The surface this binder covers on its target, a putative Fis-like DNA-binding protein from Pseudomonadota, is mostly helical. Alanines, leucines, a tyrosine and a methionine give it a nonpolar character, with arginines and acidic residues mixed in, and a few loop residues complete the site.

The target sequence is: MNLLTLRNESNQGSGQDAALDGEGTSGSPLRSAVSRAVARYLKDMDDHANGDLFALLMAEVEAPMLAEVMRHCEGKQVRAAEVLGINRATLRKKLRQYGLA

The starting design, a 92-residue minibinder, is: MSDREEFEEFKKESLEALEKLKEDFKKAVKEGKSIKELKKQYLKLVLQAALAESYLPKLLIKAGGDLKEYEEFVKKVEEIHEEVLKEFKKVL

Folding the sequences together gives this model.
């Protein structure tokens, strides 16, 4: 048995999340992990999965990304916004949101 | 570091990270943290488990390991996950 099969069995063992992997996300461990995590979270929370998922998940990605870009740019928000491809006002809002400014 | 050593270190570190998230979750429940905060911590656990299970097969292939080693890892991860879920369900 090869490890591609092993990976597919693991996905099926966590419910129905494997259906997203075959078309737009195959071959990307990060995309697969996000798909698997979202599917499992929804399954486990069931009727308690209310209103929070987008913000909770995006914070796990955005907060460390912003922290690292700000470190790289030595706190210079104009440069960080340029690197991120977002306007400065948007960056400042997100930095406040995550306690990074 | 050999391929076998890399696989074993990643597996060890992944399980240690999950155990810490479990302990943080139990502490948050004991301290009466909000359901919103508990959902945040639960999502972190789910994400960490999914990342470890998605990445470990690549290291196992390099190390020349077999399916049984992966299955043992997944079982340990599931035990941690189910323990946390059981605690969460008590307060949902």
């Amino acid at each position: 048995m090869n490890l591609l099969t092993l990976r597919n069995e693991s996905n099926q063992g966590s419910g129905q999340d494997a259906a997203l992997d075959g078309e737009g996300t195959s071959g990307s461990p990060l995309r697969s992990a996000v798909s698997r995590a979202v599917a499992r979270y929804l399954k486990d929370m069931d009727d308690h999965a209310n209103g929070d998922l987008f913000a909770l998940l995006m914070a796990e990605v955005e907060a460390p990304m912003l922290a690292e870009v700000m470190r790289h740019c030595e706190g210079k928000q104009v440069r960080a916004a340029e690197v991120l491809g977002i306007n400065r006002a948007t960056l400042r809002k997100k930095l406040r949101q995550y306690g990074l400014a | 570091m050999s391929d076998r050593e890399e696989f074993e270190e990643f597996k060890k570190e992944s399980l240690e990270a999950l155990e810490k998230l479990k302990e943080d979750f139990k502490k948050a429940v004991k301290e009466g943290k909000s359901i919103k905060e508990l959902k945040k911590q639960y999502l972190k656990l789910v994400l960490q488990a999914a990342l470890a299970e998605s990445y470990l097969p690549k290291l196992l292939i390099k190390a020349g390991g077999d399916l049984k080693e992966y299955e043992e890892f997944v079982k340990k991860v599931e035990e941690i996950h189910e323990e946390v879920l059981k605690e969460f369900k008590k307060v949902l």

The binder meets this surface mainly with its second and third helices. All structures and changes in binding described here are computer predictions, and none is a laboratory measurement. Each design is made from the running best and compared with it, and its edits carry forward only if it ranks higher.

The first design combines L43→I and P57→S in helix 2. Binder L43 lies against the target's Y41, L53, L56 and L57, while binder P57 has no consistent contact. Predicted affinity is about the same. Isoleucine keeps only target Y41 and L56, and the serine stays out of contact. Elsewhere, binder L47 reaches target V34 and binder A50 gains a backbone hydrogen bond with target R36, which may offset the lost packing.

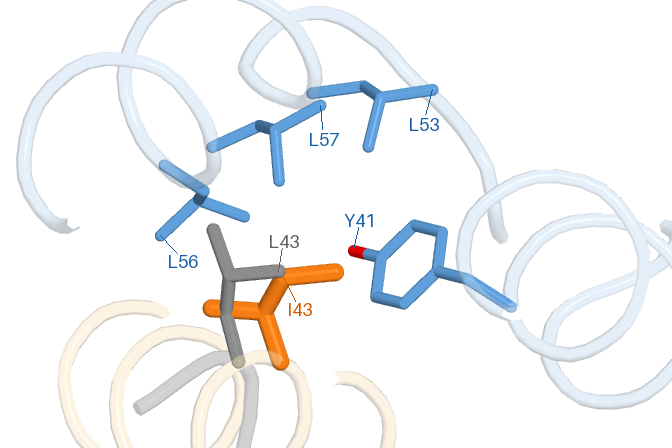
L43→I beside target Y41, L53, L56 and L57, with the old side chain in gray, the new one in orange and target residues in blue. Dashes in these pictures mark polar contacts in a single prediction; the text counts only contacts that most of the models share.

Next come K58→Y in helix 2 and L67→K in helix 3. The original lysine grazes target P29, and the leucine rests on target L6. The design ranks level with the running best. The tyrosine settles against P29, the new lysine still meets L6, probably through its hydrocarbon stem, and binder S54 gains a hydrogen bond to target S32. The added contacts bring no evident benefit.

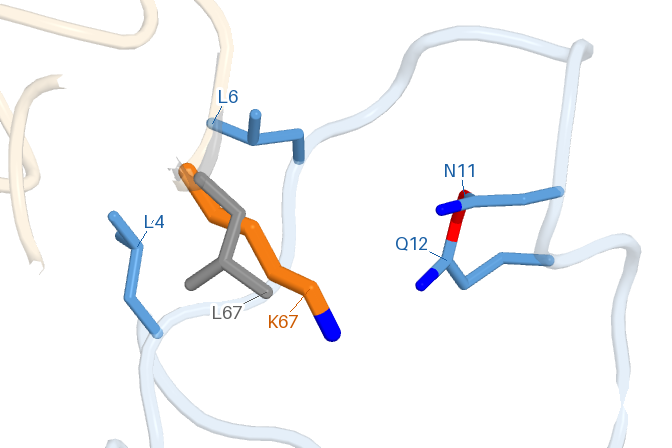
L67→K near target L4, L6, N11 and Q12, with the old binder overlaid on the new pose.

L85→Q puts a polar amide in place of a helix 3 leucine that leans on target D44. This design is predicted to bind more weakly. Glutamine only brushes target R40 and D44. The binder also loses its E82 salt bridge to target R40, its K89 hydrogen bond to the backbone of target D44 and its Y42 contact with target Y41. A nonpolar side chain here may help seat helix 3.

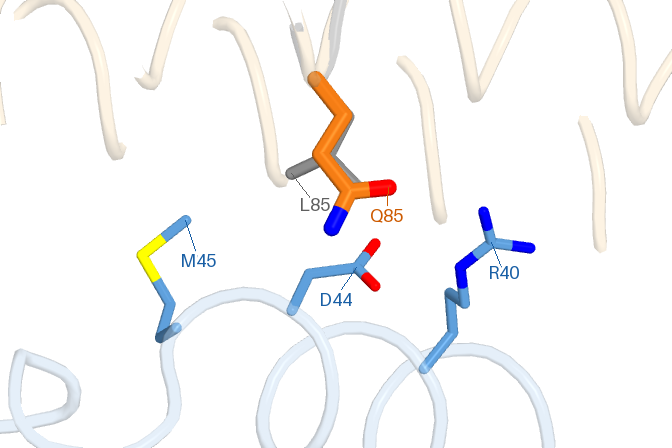
L85→Q with target R40, D44 and M45.

In helix 2, L47→E replaces a leucine that touches target A37, L57 and E60. Predicted affinity is far lower. The binder can no longer be placed reliably on the target, so there are no new contacts to read. The likely trouble is burying a negative charge among nonpolar groups, next to the equally negative target E60.

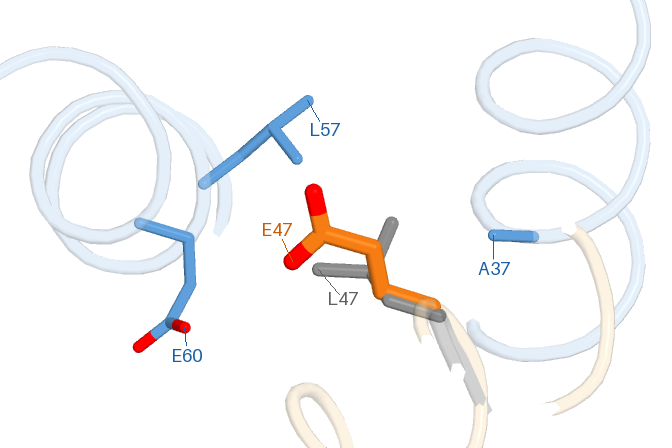
L47→E overlaid on the earlier design's pose, beside target A37, L57 and E60.

F88→W enlarges a ring near the end of helix 3 that sits against target M45. The ranking hardly moves. Tryptophan covers target H48 as well as M45, but the polar links made by binder E82 and K89 disappear. There seems to be room for the larger ring, with gains and losses roughly cancelling.

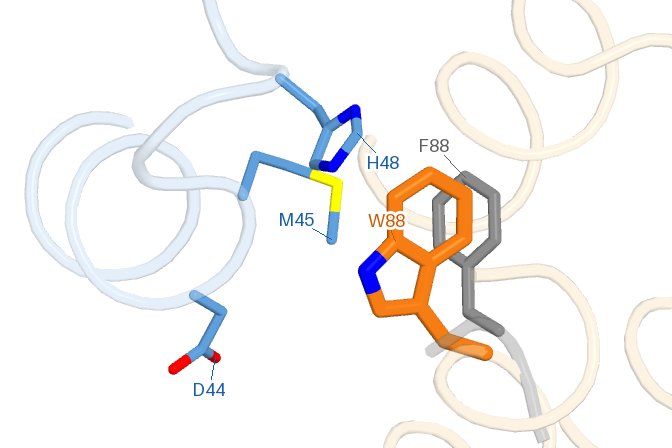
F88→W alongside target D44, M45 and H48.

E71→K reverses a charge on helix 3, at a position with no regular partner on the target. The design is predicted to bind about as tightly as the running best. Although the binder shifts and its K39 meets target M45, the new lysine finds no partner either, which is probably why its charge matters little.

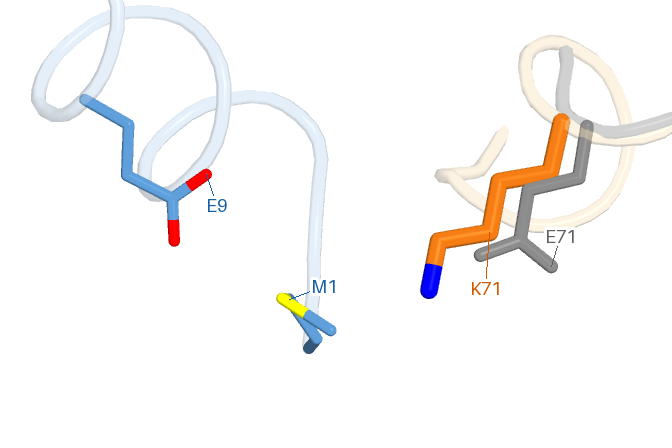
E71→K with target M1 and E9.

The next design pairs L51→Y with E53→I in helix 2. The leucine touches target A33, and the glutamate forms a salt bridge with target R36. Predicted affinity is essentially unchanged. Tyrosine keeps the A33 contact, and isoleucine lies against R36. Arginine has a long hydrocarbon stem, so nonpolar contact may stand in for the charge pair.

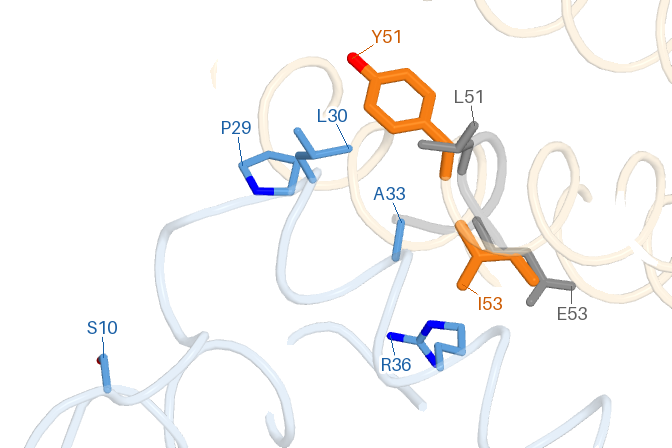
L51→Y and E53→I near target P29, L30, A33 and R36.

V46→Y and F88→V enlarge one side chain and shrink another. Binder V46, in helix 2, fits against target A37 and R40, while binder F88 covers target M45. The design ranks far lower. Tyrosine extends to target Y41 and hydrogen-bonds to target D44, but the new valine scarcely reaches M45, and the binder moves, losing its A50 contact with target A37 and its E82 and K89 links. Crowding at 46, a gap at 88 or both could be responsible.

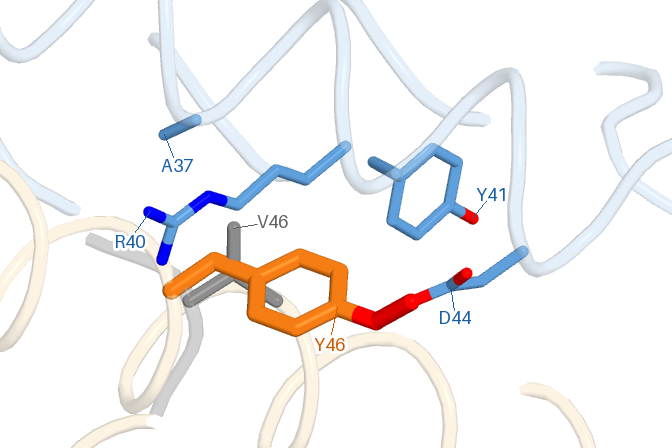
V46→Y among target A37, R40, Y41 and D44.

L85→F returns to the helix 3 leucine beside target D44. Predicted binding holds steady. The ring preserves that contact, although binder K89 loses its hydrogen bond. Taken with the glutamine result, this suggests that nonpolar bulk at position 85 matters more than its exact shape, and that the K89 bond is dispensable.

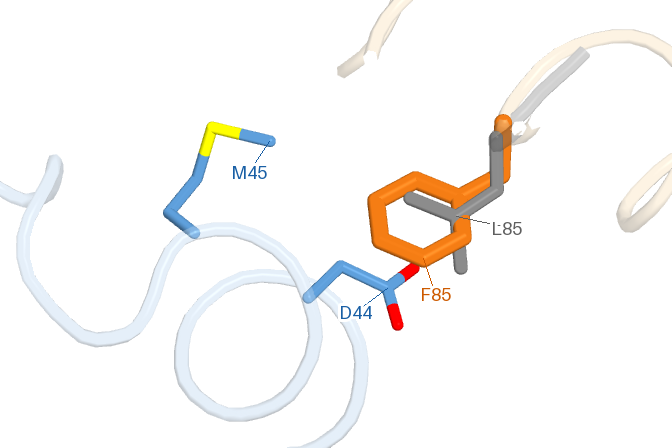
L85→F next to target D44 and M45.

Y42→Q changes a helix 2 tyrosine that lies across target Y41, D44 and M45 and hydrogen-bonds to D44. Predicted affinity is lower. Glutamine makes only glancing contact with D44 and M45, the pose changes, and binder E82 and K89 lose their polar links. A flexible amide apparently cannot replace a broad ring that offers both a packing surface and a well-placed hydroxyl.

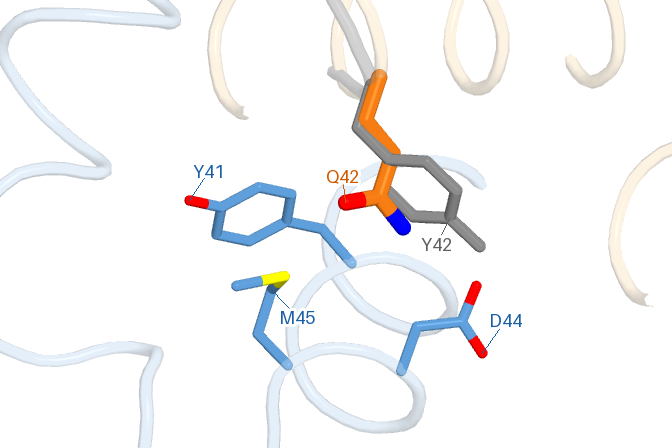
Y42→Q against target Y41, D44 and M45.

I61→V trims a residue late in helix 2 that has no lasting contact with the target. The design ranks about the same. Valine just skims target R7, and binder L67 picks up target L3. Small adjustments at this edge seem to count for little.

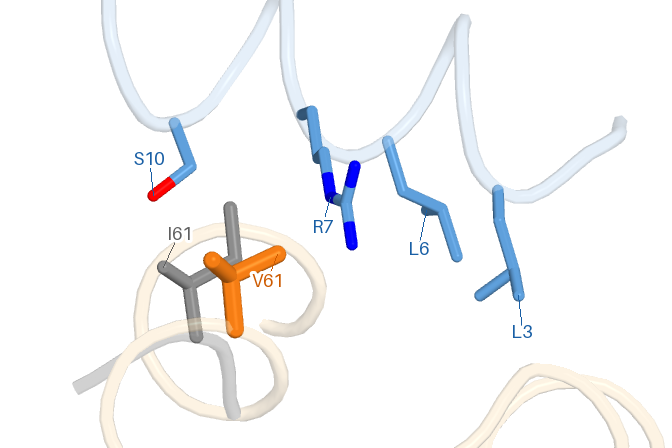
I61→V with target L3, L6, R7 and S10.

S54→Y replaces a small helix 2 serine in light contact with target P29, S32, A33 and R36. The resulting binder is predicted to bind more weakly. Tyrosine makes fuller contact with P29 and S32, but the binder shifts: its Y42 leaves target Y41, its L43 leaves target L53 and its A50 leaves target A37. The ring may gain its local contacts by levering the rest of the helix out of place.

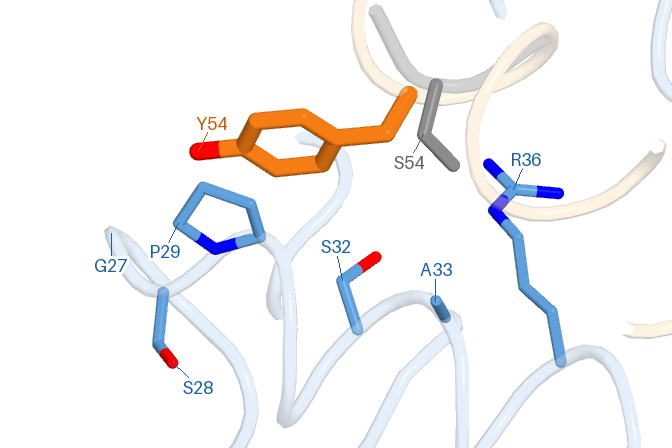
S54→Y beside target P29, S32, A33 and R36.

D3→E in helix 1 comes with G64→K in the loop between helices 2 and 3. Neither original residue engages the target. There is no appreciable change in predicted affinity. The replacements do not engage it either, as one would expect of positions away from the interface.

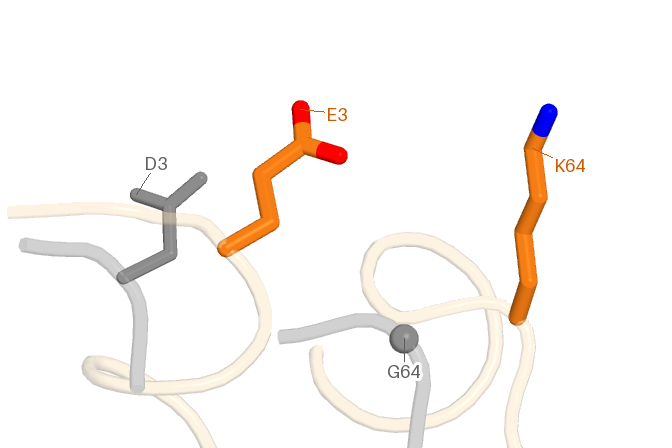
D3→E and G64→K, with no target residue near enough to be drawn.

L47→A cuts the leucine that meets target A37, L57 and E60 down to a methyl side chain. This design ranks lower. Alanine retains only a faint contact with A37, and binder Y42 and L43 lose touch with target Y41 and L53, respectively. Position 47 appears to need nonpolar volume, though removing that volume costs less than the earlier glutamate does.

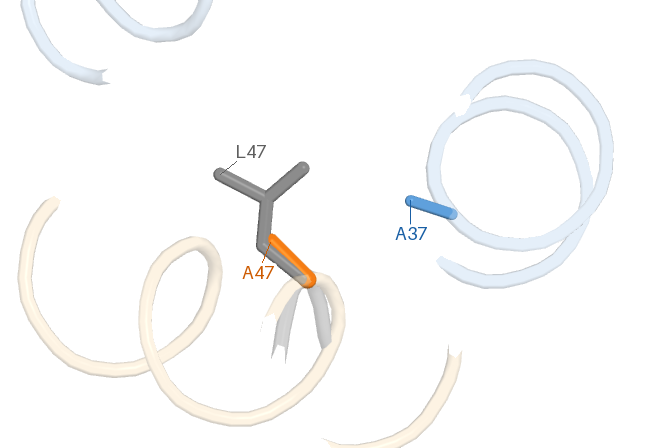
L47→A near target A37, with the old binder superimposed on the new pose.

K39→A in helix 2 is paired with L92→V at the binder's C terminus. The lysine forms a salt bridge with target D52 and a hydrogen bond to the backbone of target H48, while the leucine touches target M45 and H48. Predicted binding is weaker. Alanine meets target Y41 instead, valine keeps only H48, and the binder changes position. Losing the lysine's hold on the target loop is a plausible cause, but the smaller residue at 92 may contribute.

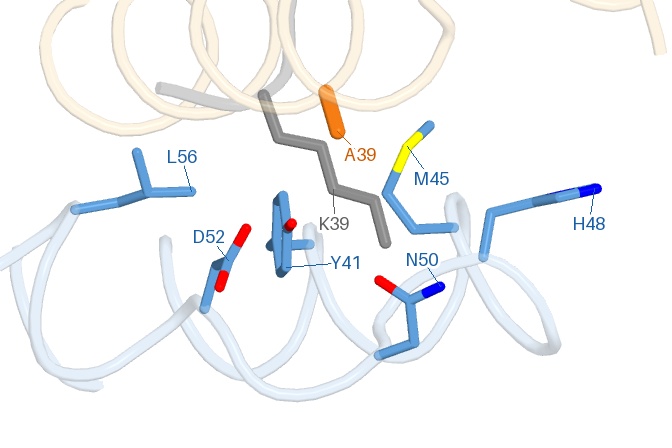
K39→A with target Y41, H48, D52 and their neighbours.

Q48→K and S54→E both fall in helix 2. The glutamine has no stable target contact, and the serine lightly brushes target P29, S32, A33 and R36. The design is predicted to bind more tightly and becomes the running best, carrying both edits forward. Glutamate rests against P29, S32 and A33 and forms a salt bridge with R36, while binder K89 loses its hydrogen bond. Slimmer than tyrosine and opposite in charge to the arginine, glutamate seems to suit this spot. The new lysine stays out of contact, but neither edit is tested alone, so the credit cannot be assigned.

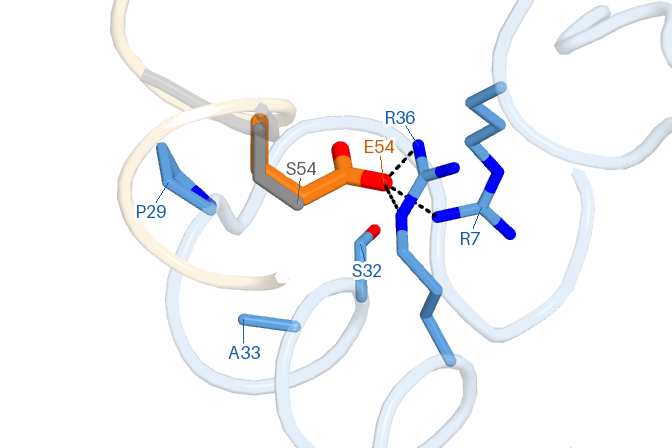
S54→E among target P29, S32, A33 and R36.

On this new background, I61→A shortens an isoleucine that now grazes target L3. The design ranks alongside the running best, so the isoleucine stays. Alanine has no consistent target contact. As with valine here, the result suggests that little depends on this side chain.

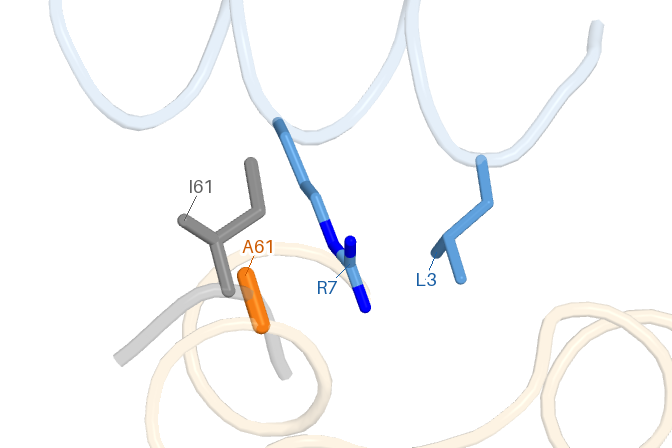
I61→A with target L3 and R7.

L43→F puts an aromatic ring in place of the helix 2 leucine that meets target Y41, L53, L56 and L57. Predicted affinity is higher, and the edit joins the running best. Phenylalanine keeps all those partners and also reaches target E60, while binder L92 regains contact with target M45. The larger ring probably fills this nonpolar patch more completely than either leucine or isoleucine.

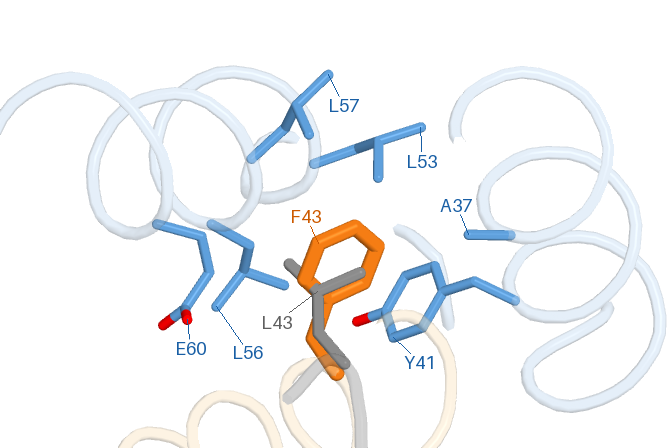
L43→F surrounded by target Y41, L53, L56, L57 and E60.

The best design overall carries L43→F, Q48→K and S54→E. It ranks far higher than the start, and its interface is predicted with confidence.

Its sequence is: MSDREEFEEFKKESLEALEKLKEDFKKAVKEGKSIKELKKQYFKLVLKAALAEEYLPKLLIKAGGDLKEYEEFVKKVEEIHEEVLKEFKKVL

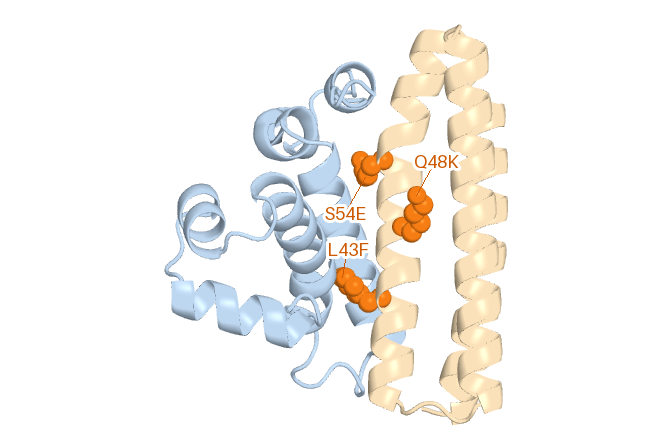
The whole final complex, with the target in pale blue, the binder in pale orange and the side chains that differ from the start as orange spheres.

Against this target, the predictions favor a binder whose second helix carries a closely fitted nonpolar face. That means phenylalanine at 43 for the patch around target Y41, L53, L56 and L57, leucine at 47 over target A37, and tyrosine at 42 against target D44 and M45. Helix 3 supports it with leucine or phenylalanine at 85 and an aromatic ring at 88. At either end of the nonpolar face, the favored design matches the target's charges, with glutamate at 54 for target R36 and lysine at 39 for target D52, though the evidence for both comes from paired edits.

The predictions tolerate the changes tried at binder positions 3, 51, 53, 57, 58, 61, 64, 67 and 71. They argue against alanine and especially glutamate at 47, glutamine at 42 or 85, tyrosine at 54, shortening 39 and 92 together, and combining a large residue at 46 with a small one at 88. Added bulk appears to pay off where the target has room for it and the rest of the helix can stay seated.